# A nanobody against a deazaflavin-dependent oxidoreductase

The starting design is a 115-residue nanobody (VHH) that lies across a loop and a helical patch of its target, a nitroreductase family deazaflavin-dependent oxidoreductase from Streptomycetaceae. All structures and binding effects here come from computation, not experiment.

Target sequence: MSERLQRNQLVIDEFRSAGGVVGGDFAGTPLLLLTTTGARTGEQHTMPLLYLKDGERLVVFGANGGREHHPGWYHNLLADPSALVEIGKGSFKVTAAATEGEERARLWAQQLPLTPYFADFATRAGSRIIPVVVLTRSDV

Starting design: QVQLQESGGGLVQPGGSLRLSCAASGSILSFSNMGWYRQPPGKQREWVATIFNSGRTYYADSVKGRFAISRDNAKNTVYLQMNDLKPEDTAVYYCNALKGQALSWGQGTQVTVSS

Computed backbone of the complex, before any changes:
């Protein structure tokens, strides 16, 4: 297991044991766990992600630290947009949709003041457009 | 409410150095990140650098290699070491801190780089 995967697992364990509260770099950050179905394997994969609340919708960002490739969870959502979200002590199903055009621009502009280093990630990503993905609750 | 106070600004010649300090009235461990912005004369405020509780840092391209952000948790203070200063670095420098979606800002300190 890579160091990045090991760090993610520690965050997941802390999140679940502390009712969604995580310290360190996530202190004071709105955080969710996103569980997606592996596009190639069919296995479940869980990632901690910061999120932006947009009315009833949740928004996550495929920044992937500015790497030139999309994160695995985004590829998984392209293959199967159904996912599980954990926030706080609750969990629920969502349907994911990537945003484009004016909606993407609005959500990006709303997030950027909170995470200004996303501008650096966007530059380092090169030709890759960082996905801005809306999660809408689907199990009600 | 945590208050932020910048200090260390002043007049410096091109190629010189300054160290800015941002002192918080409470624990800086409660924020997800802290950072520096600057507002050049007649321009919009622009991001300079961010530091996380882990010590991880990010920089705007215009300052990479010249500026270094750091933190001292015991003193509840964040610093910006500015080296090889250029006239383009002239601005009011602001410290900020993020908790959730709430930003706290300092009052600013003037940095002037002039021959």
């Amino acid at each position: 297991m890579s160091e990045r995967l090991q760090r993610n697992q520690l965050v997941i364990d802390e999140f679940r044991s502390a009712g969604g509260v995580v310290g360190g770099d996530f202190a004071g950050t709105p955080l969710l766990l996103l569980t997606t179905t592996g596009a190639r394997t069919g296995e479940q994969h869980t990632m901690p992600l910061l999120y932006l609340k947009d009315g009833e919708r949740l928004v996550v960002f495929g920044a992937n630290g500015g790497r030139e490739h999309h994160p695995g969870w985004y590829h998984n959502l392209l293959a199967d947009p159904s996912a599980l979200v954990e926030i706080g002590k609750g969990s629920f199903k969502v349907t994911a949709a990537a945003t484009e055009g004016e909606e993407r621009a609005r959500l990006w502009a709303q997030q950027l003041p909170l995470t200004p280093y996303f501008a650096d990630f966007a530059t380092r990503a090169g030709s890759r457009i960082i996905p801005v993905v809306v999660l809408t609750r689907s199990d009600v | 409410q945590v208050q932020l106070q910048e200090s260390g600004g002043g007049l410096v010649q091109p190629g010189g150095s300054l160290r800015l300090s941002c002192a918080a009235s409470g624990s800086i461990l409660s924020f997800s990140n802290m950072g520096w912005y600057r507002q050049p004369p007649g321009k919009q405020r622009e991001w300079v650098a961010t530091i996380f509780n882990s010590g991880r840092t990010y920089y705007a391209d215009s300052v990479k290699g010249r500026f270094a952000i750091s933190r001292d948790n015991a003193k509840n203070t964040v610093y910006l070491q500015m080296n090889d200063l250029k006239p383009e670095d002239t601005a009011v420098y602001y410290c900020n801190a993020l908790k959730g979606q709430a930003l706290s800002w300092g009052q600013g300190t003037q940095v002037t780089v002039s021959s």

Numbering is sequential along each chain, with no antibody scheme. On the loop side, binder S32, N53 and G100 hydrogen-bond to the backbone of target A27, G24 and G28 respectively, while binder S54 and R56 hold target D25. On the helical side, binder W47, T50, F52 and Y58 surround target Y117, binder L98 and Q101 rest on target L114, and binder K64 pairs with target D120. Every mutation below is in the binder.

## Step 1: L to R at position 29, Y to R at 58 and 59

Binder L29 grazes target A27, Y58 lies against target Y117 and F121, and binder Y59 has no lasting contact. Swapping in the three arginines is predicted to leave a far weaker binder. No reliable pose emerges. Lost aromatic packing at position 58 is a plausible cause, though that mutation is not isolated.

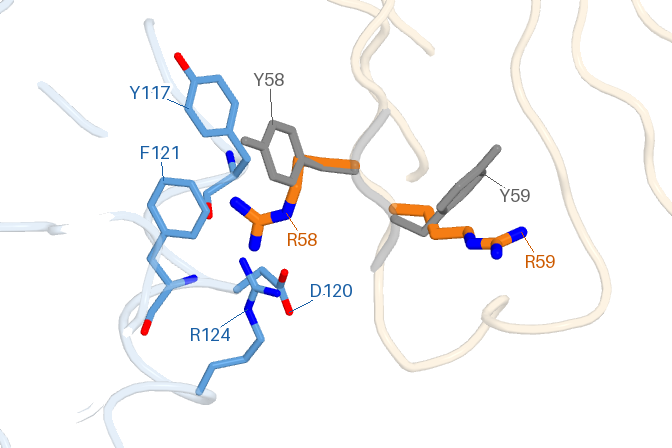
Y to R at positions 58 and 59, overlaid on the earlier pose, with old side chains gray, new ones orange and target Y117, D120, F121 and R124 blue. Each close-up shows one of several predicted models, with close polar atoms joined by dashes; a bond that most other predictions lack is treated as absent in the text.

## Step 2: S to D at position 32

Binder S32 shares a backbone hydrogen bond with target A27 and touches target T29. In the modelled complex, the mutation is a strongly affinity-reducing change. The variant cannot be placed with confidence, perhaps because a carboxylate sits poorly near the loop's carbonyls and target D25.

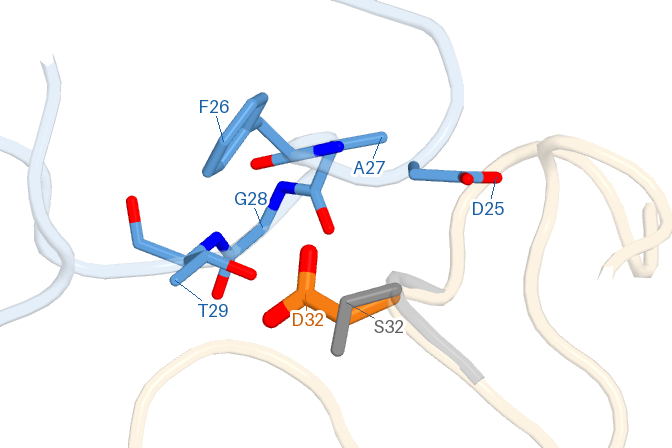
S to D at position 32, overlaid on the earlier pose beside target D25 to T29.

## Step 3: G to E at position 100

Binder G100 bonds backbone to backbone with target G28. For this binder, glutamate is predicted to be binding-neutral, and the start remains the incumbent. The bond survives, presumably because it needs no particular side chain, and binder Q101 gains contact with target P30.

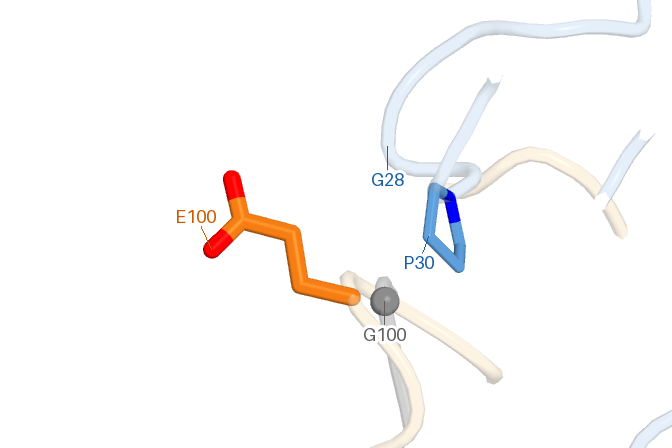
G to E at position 100, with target G28 and P30.

## Step 4: Y to W at positions 58 and 59

Of these tyrosines, only Y58 steadily engages the target, at Y117 and F121. Here the tryptophans lower predicted binding. Binder W58 keeps the same partners and W59 finds none, so the contacts do not explain the loss.

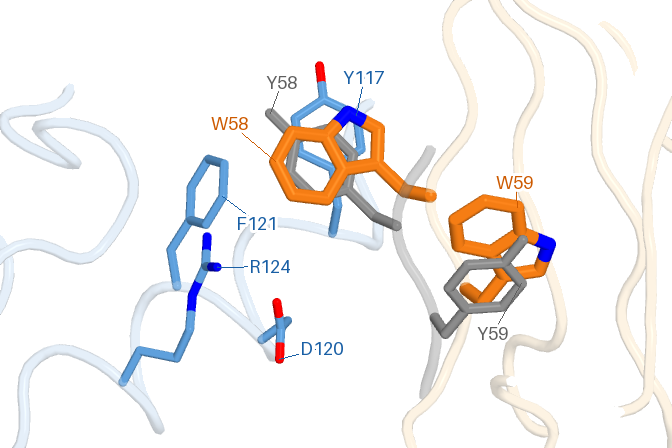
Y to W at positions 58 and 59, with target Y117, D120, F121 and R124.

## Step 5: N to D at position 33, N to Y at 53

Binder N33 brushes target L114 and Y117, and binder N53 bonds to the backbone of target G24. Against the incumbent, the pair is predicted to make a much poorer binder. No dependable pose remains, and either the new charge or the bulky ring could be responsible.

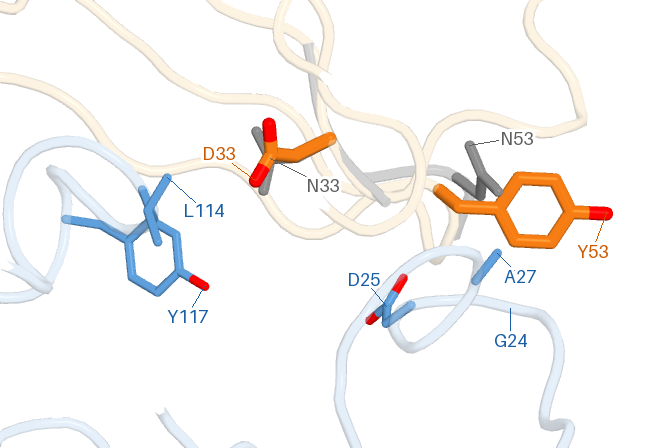
N to D at position 33 and N to Y at 53, overlaid on the earlier pose near target G24, D25, L114 and Y117.

## Step 6: N to I at position 53, G to E at 100

Both old residues bond to the target's backbone, N53 at G24 and G100 at G28. Swapping in this pair is expected to give a stronger binder, which becomes the incumbent. Binder I53 lies against target G24 and D25 and makes a backbone hydrogen bond to the latter. Binder E100 only skims target G28, and binder L98 and Q101 lose their packing on target L114. Since E100 alone is neutral in step 3, isoleucine's fit against the loop probably supplies the gain, though the two may cooperate.

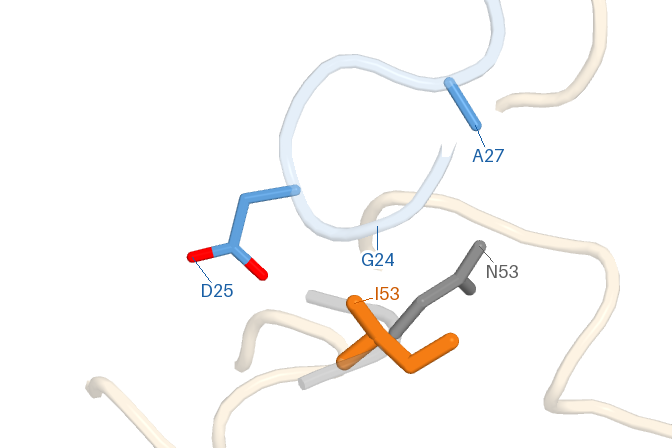
N to I at position 53, with target G24, D25 and A27.

## Step 7: Q to K at position 101

Binder Q101 now shares a backbone bond with target G28 and touches target P30. Lysine is computed to be an affinity-enhancing change and is carried forward. It rests on target G28. Elsewhere, the backbone of binder T57 gains a bond to target R124, and binder R56 is no longer near the like charge of target R7. The benefit may come from these distant adjustments.

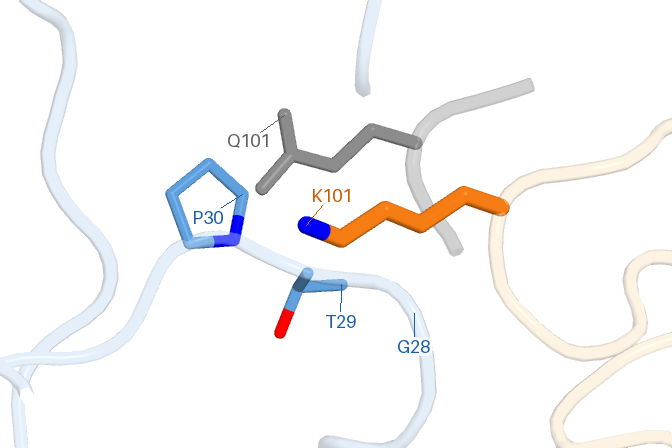
Q to K at position 101, with target G28, T29 and P30.

## Step 8: I to L at position 53, T to Q at 57, Y to R at 58

Binder I53 touches target G24 and D25, T57 bonds to target R124, and Y58 sits among target Y117, D120, F121 and R124. Together the mutations severely hinder predicted binding. The nanobody adopts a different pose, with L53 and Q57 disengaged and R58 making a salt bridge to target D80 and a hydrogen bond to target S82. As in step 1, losing the tyrosine may remove an anchor.

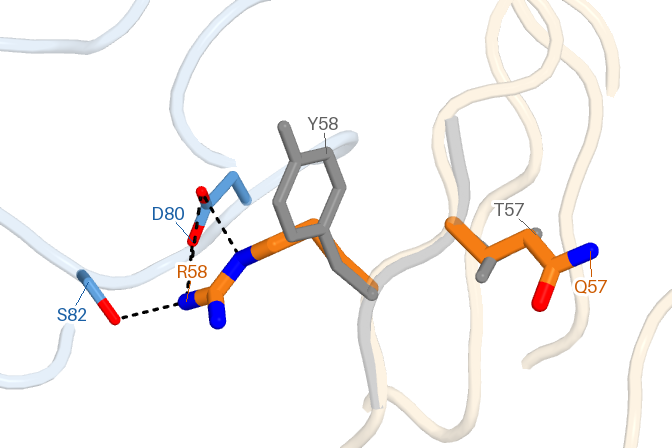
Y to R at position 58 and T to Q at 57, with the old binder overlaid on the new pose near target D80 and S82.

## Step 9: S to Y at position 54

Binder S54 hydrogen-bonds to target D25 through both backbone and side chain. Here tyrosine sharply lowers computed binding. No convincing pose is found; the large ring probably cannot reproduce serine's close grip on the carboxylate.

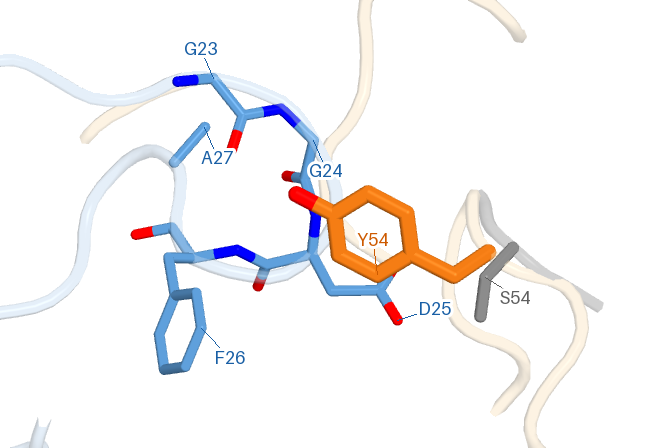
S to Y at position 54, overlaid on the earlier pose beside target G23 to A27.

## Step 10: I to M at position 53, Y to P at 58, L to F at 98

Binder I53 meets target G24 and D25, Y58 covers the patch around target F121, and L98 grazes target A27 and G28. Against the incumbent, this is predicted to be a far poorer binder. Its placement is uncertain. Proline removes a ring and may distort the backbone, but the other mutations could contribute.

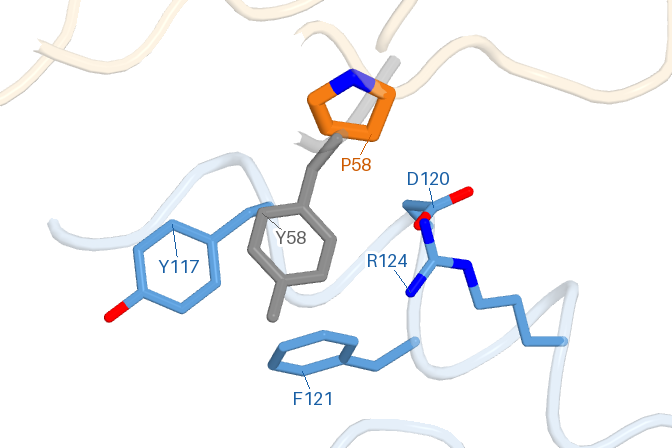
Y to P at position 58, with target Y117, D120, F121 and R124.

## Step 11: L to Q at position 98

Binder L98 makes only glancing contact with target A27 and G28. Swapping in glutamine is expected to leave a much weaker binder. No reliable pose results, which such light contacts do not explain. A nonpolar residue here may support the shape of CDR3.

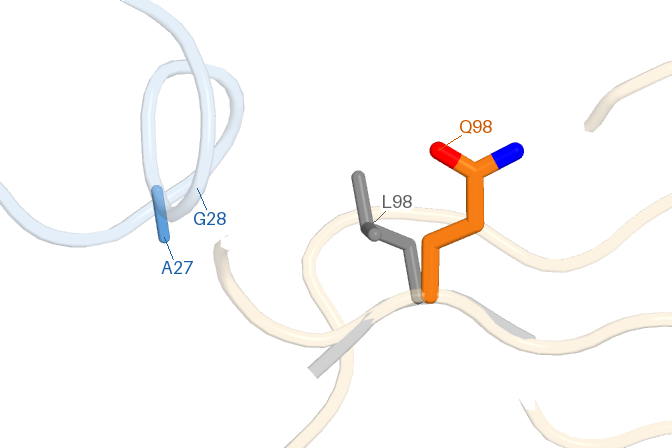
L to Q at position 98, overlaid on the earlier pose near target A27 and G28.

## Step 12: S to G at position 32

Binder S32 touches target A27 and bonds to its backbone. Glycine is modelled as an affinity-neutral change and is not kept. It bonds to target A27 through its own backbone, although binder T57, Y59 and D61 lose hydrogen bonds elsewhere. With step 2, this suggests that being small and uncharged matters more than having a hydroxyl.

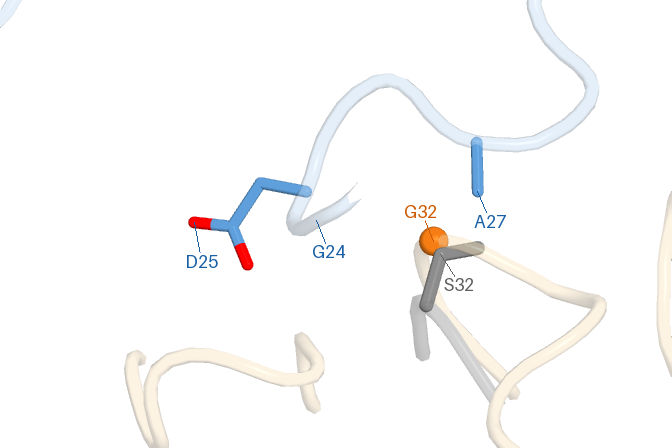
S to G at position 32, with target G24, D25 and A27.

## Step 13: R to A at position 56, T to N at 57

Binder R56 forms a salt bridge with target D25, and the T57 backbone bonds to target R124. For this binder, the pair greatly hinders predicted binding. The pose shifts and neither new residue holds a contact. The lost salt bridge is the likelier cause, though it is not tested alone.

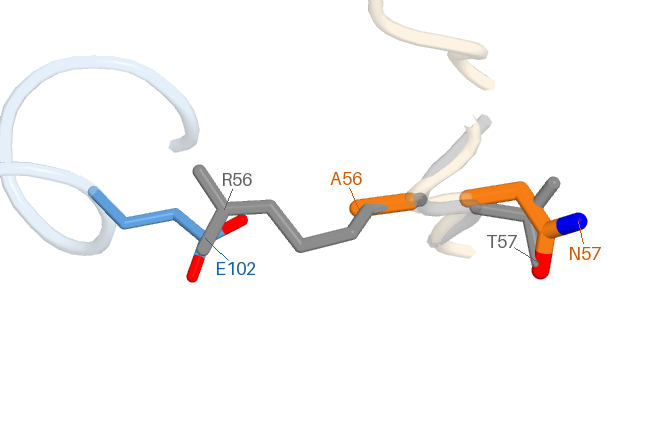
R to A at position 56 and T to N at 57, with the old binder overlaid on the new pose and target E102 drawn.

## Step 14: F to L at position 52, L to V at 98, K to R at 101

Binder F52 lies against target D25 and Y117, L98 skims target A27 and G28, and K101 rests on target G28. Here the trio raises predicted binding and becomes the incumbent.

The pose shifts. Binder L52 keeps both partners, V98 reaches target L114, and R101 lies along target P30 and L52 while bonding to the backbone of target Y51. Binder N33 gains a bond to the backbone of target L114, and binder S32 trades target A27 for G28. Arginine's reach and hydrogen-bonding tip plausibly help, but no single mutation can take the credit.

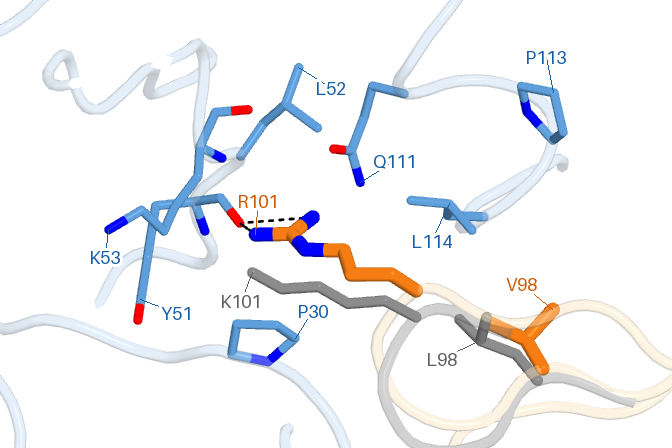
K to R at position 101 and L to V at 98, with the old binder overlaid on the new pose near target P30, Y51, L52 and L114.

## Step 15: L to F at position 52, E to G at 100

Both mutations restore starting residues. Binder L52 contacts target D25 and Y117, while E100 brushes target G28, P30 and L114. Against the incumbent, the reversal is predicted to leave a poorer binder. Binder F52 has the same partners and G100 regains its bond to target G28, but binder W47 loses target A119 and I53 loses target A27. Restored backbone bonds may not repay the altered packing.

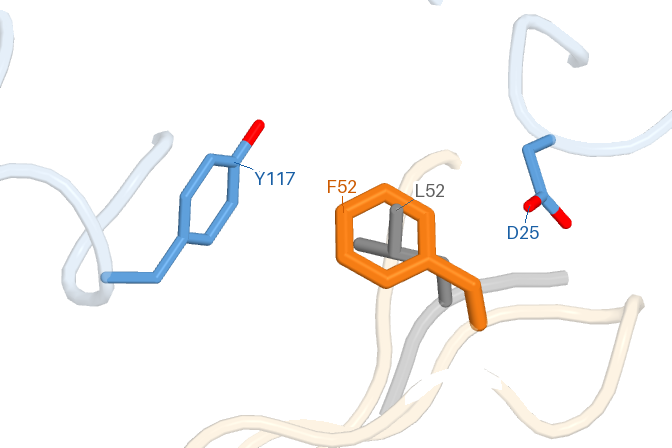
L to F at position 52, with target D25 and Y117.

## Step 16: L to H at position 52, Y to W at 58

Binder L52 and Y58 both touch target Y117, and reach target D25 and F121 respectively. Swapping in this pair is predicted to leave a far weaker binder. No trustworthy pose is found. Histidine may be too polar for this spot, and W58 also features in the loss at step 4.

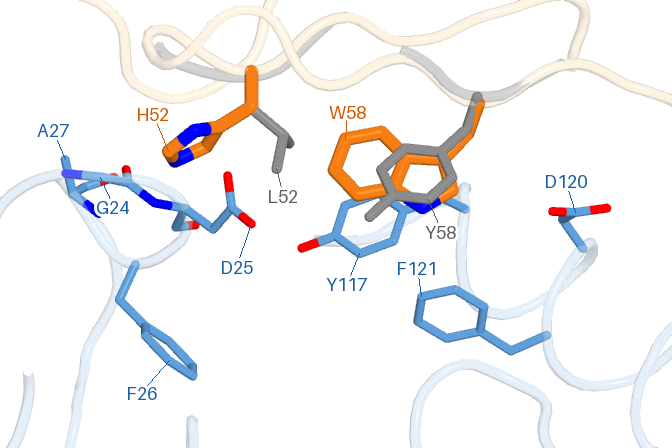
L to H at position 52 and Y to W at 58, overlaid on the earlier pose near target D25, Y117 and F121.

## Step 17: T to N at position 50, R to I at 101

Binder T50 touches target Y117, and R101 engages target P30, Y51 and L52. In the modelled complex, this is a strongly affinity-reducing change. Binder N50 instead meets target P116, and I101 meets target L114. Isoleucine cannot supply arginine's side-chain hydrogen bond, though lost packing on target Y117 may matter too.

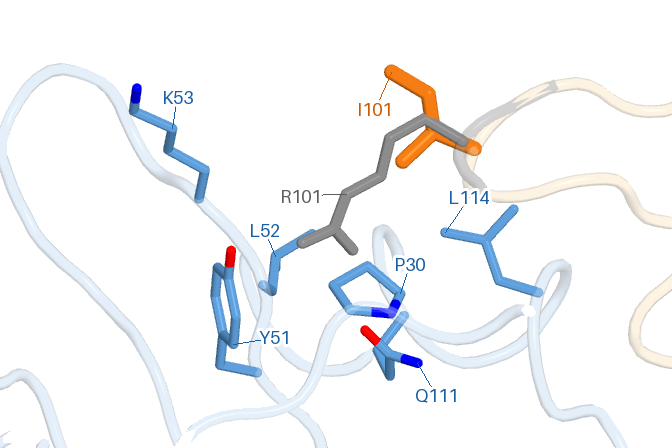
R to I at position 101, with target P30, Y51, L52 and L114.

## The final design

The best design is that of step 14, predicted to bind far better than the start and with a confidently modelled interface. It carries F to L at position 52, N to I at 53, L to V at 98, G to E at 100 and Q to R at 101.

Final sequence: QVQLQESGGGLVQPGGSLRLSCAASGSILSFSNMGWYRQPPGKQREWVATILISGRTYYADSVKGRFAISRDNAKNTVYLQMNDLKPEDTAVYYCNAVKERALSWGQGTQVTVSS

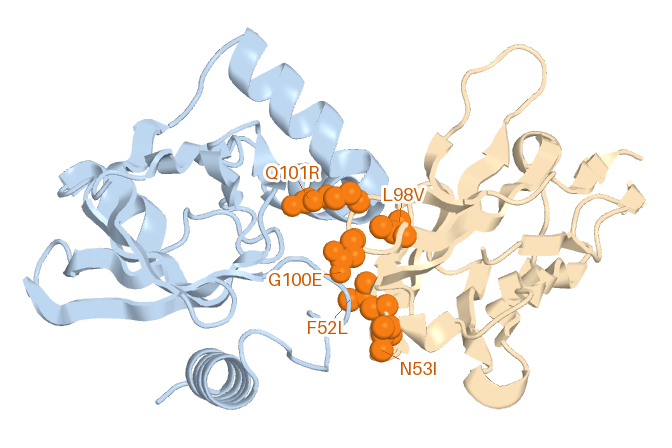
The final complex, with the target pale blue, the binder pale orange and side chains that differ from the start as orange spheres.

## What this target wants

The predictions favor a binder that holds both target D25 and target Y117. The aspartate suits a small hydrogen-bonding serine at binder position 54 and an arginine at 56, with nonpolar I53 against the same loop. The tyrosine suits enclosure by binder W47, T50, L52 and Y58, with K64 pairing with nearby target D120. In CDR3, the favored combination is a compact nonpolar residue at 98, on target L114, and a long basic one at 101, reaching target P30, Y51 and L52.

The clearest things to avoid, each shown by a single mutation, are aspartate at binder position 32, a bulky tyrosine at 54 and polar glutamine at 98. Every variant replacing binder T50, R56 or Y58 also loses predicted affinity, though always alongside other mutations, so the predictions favor leaving those residues in place.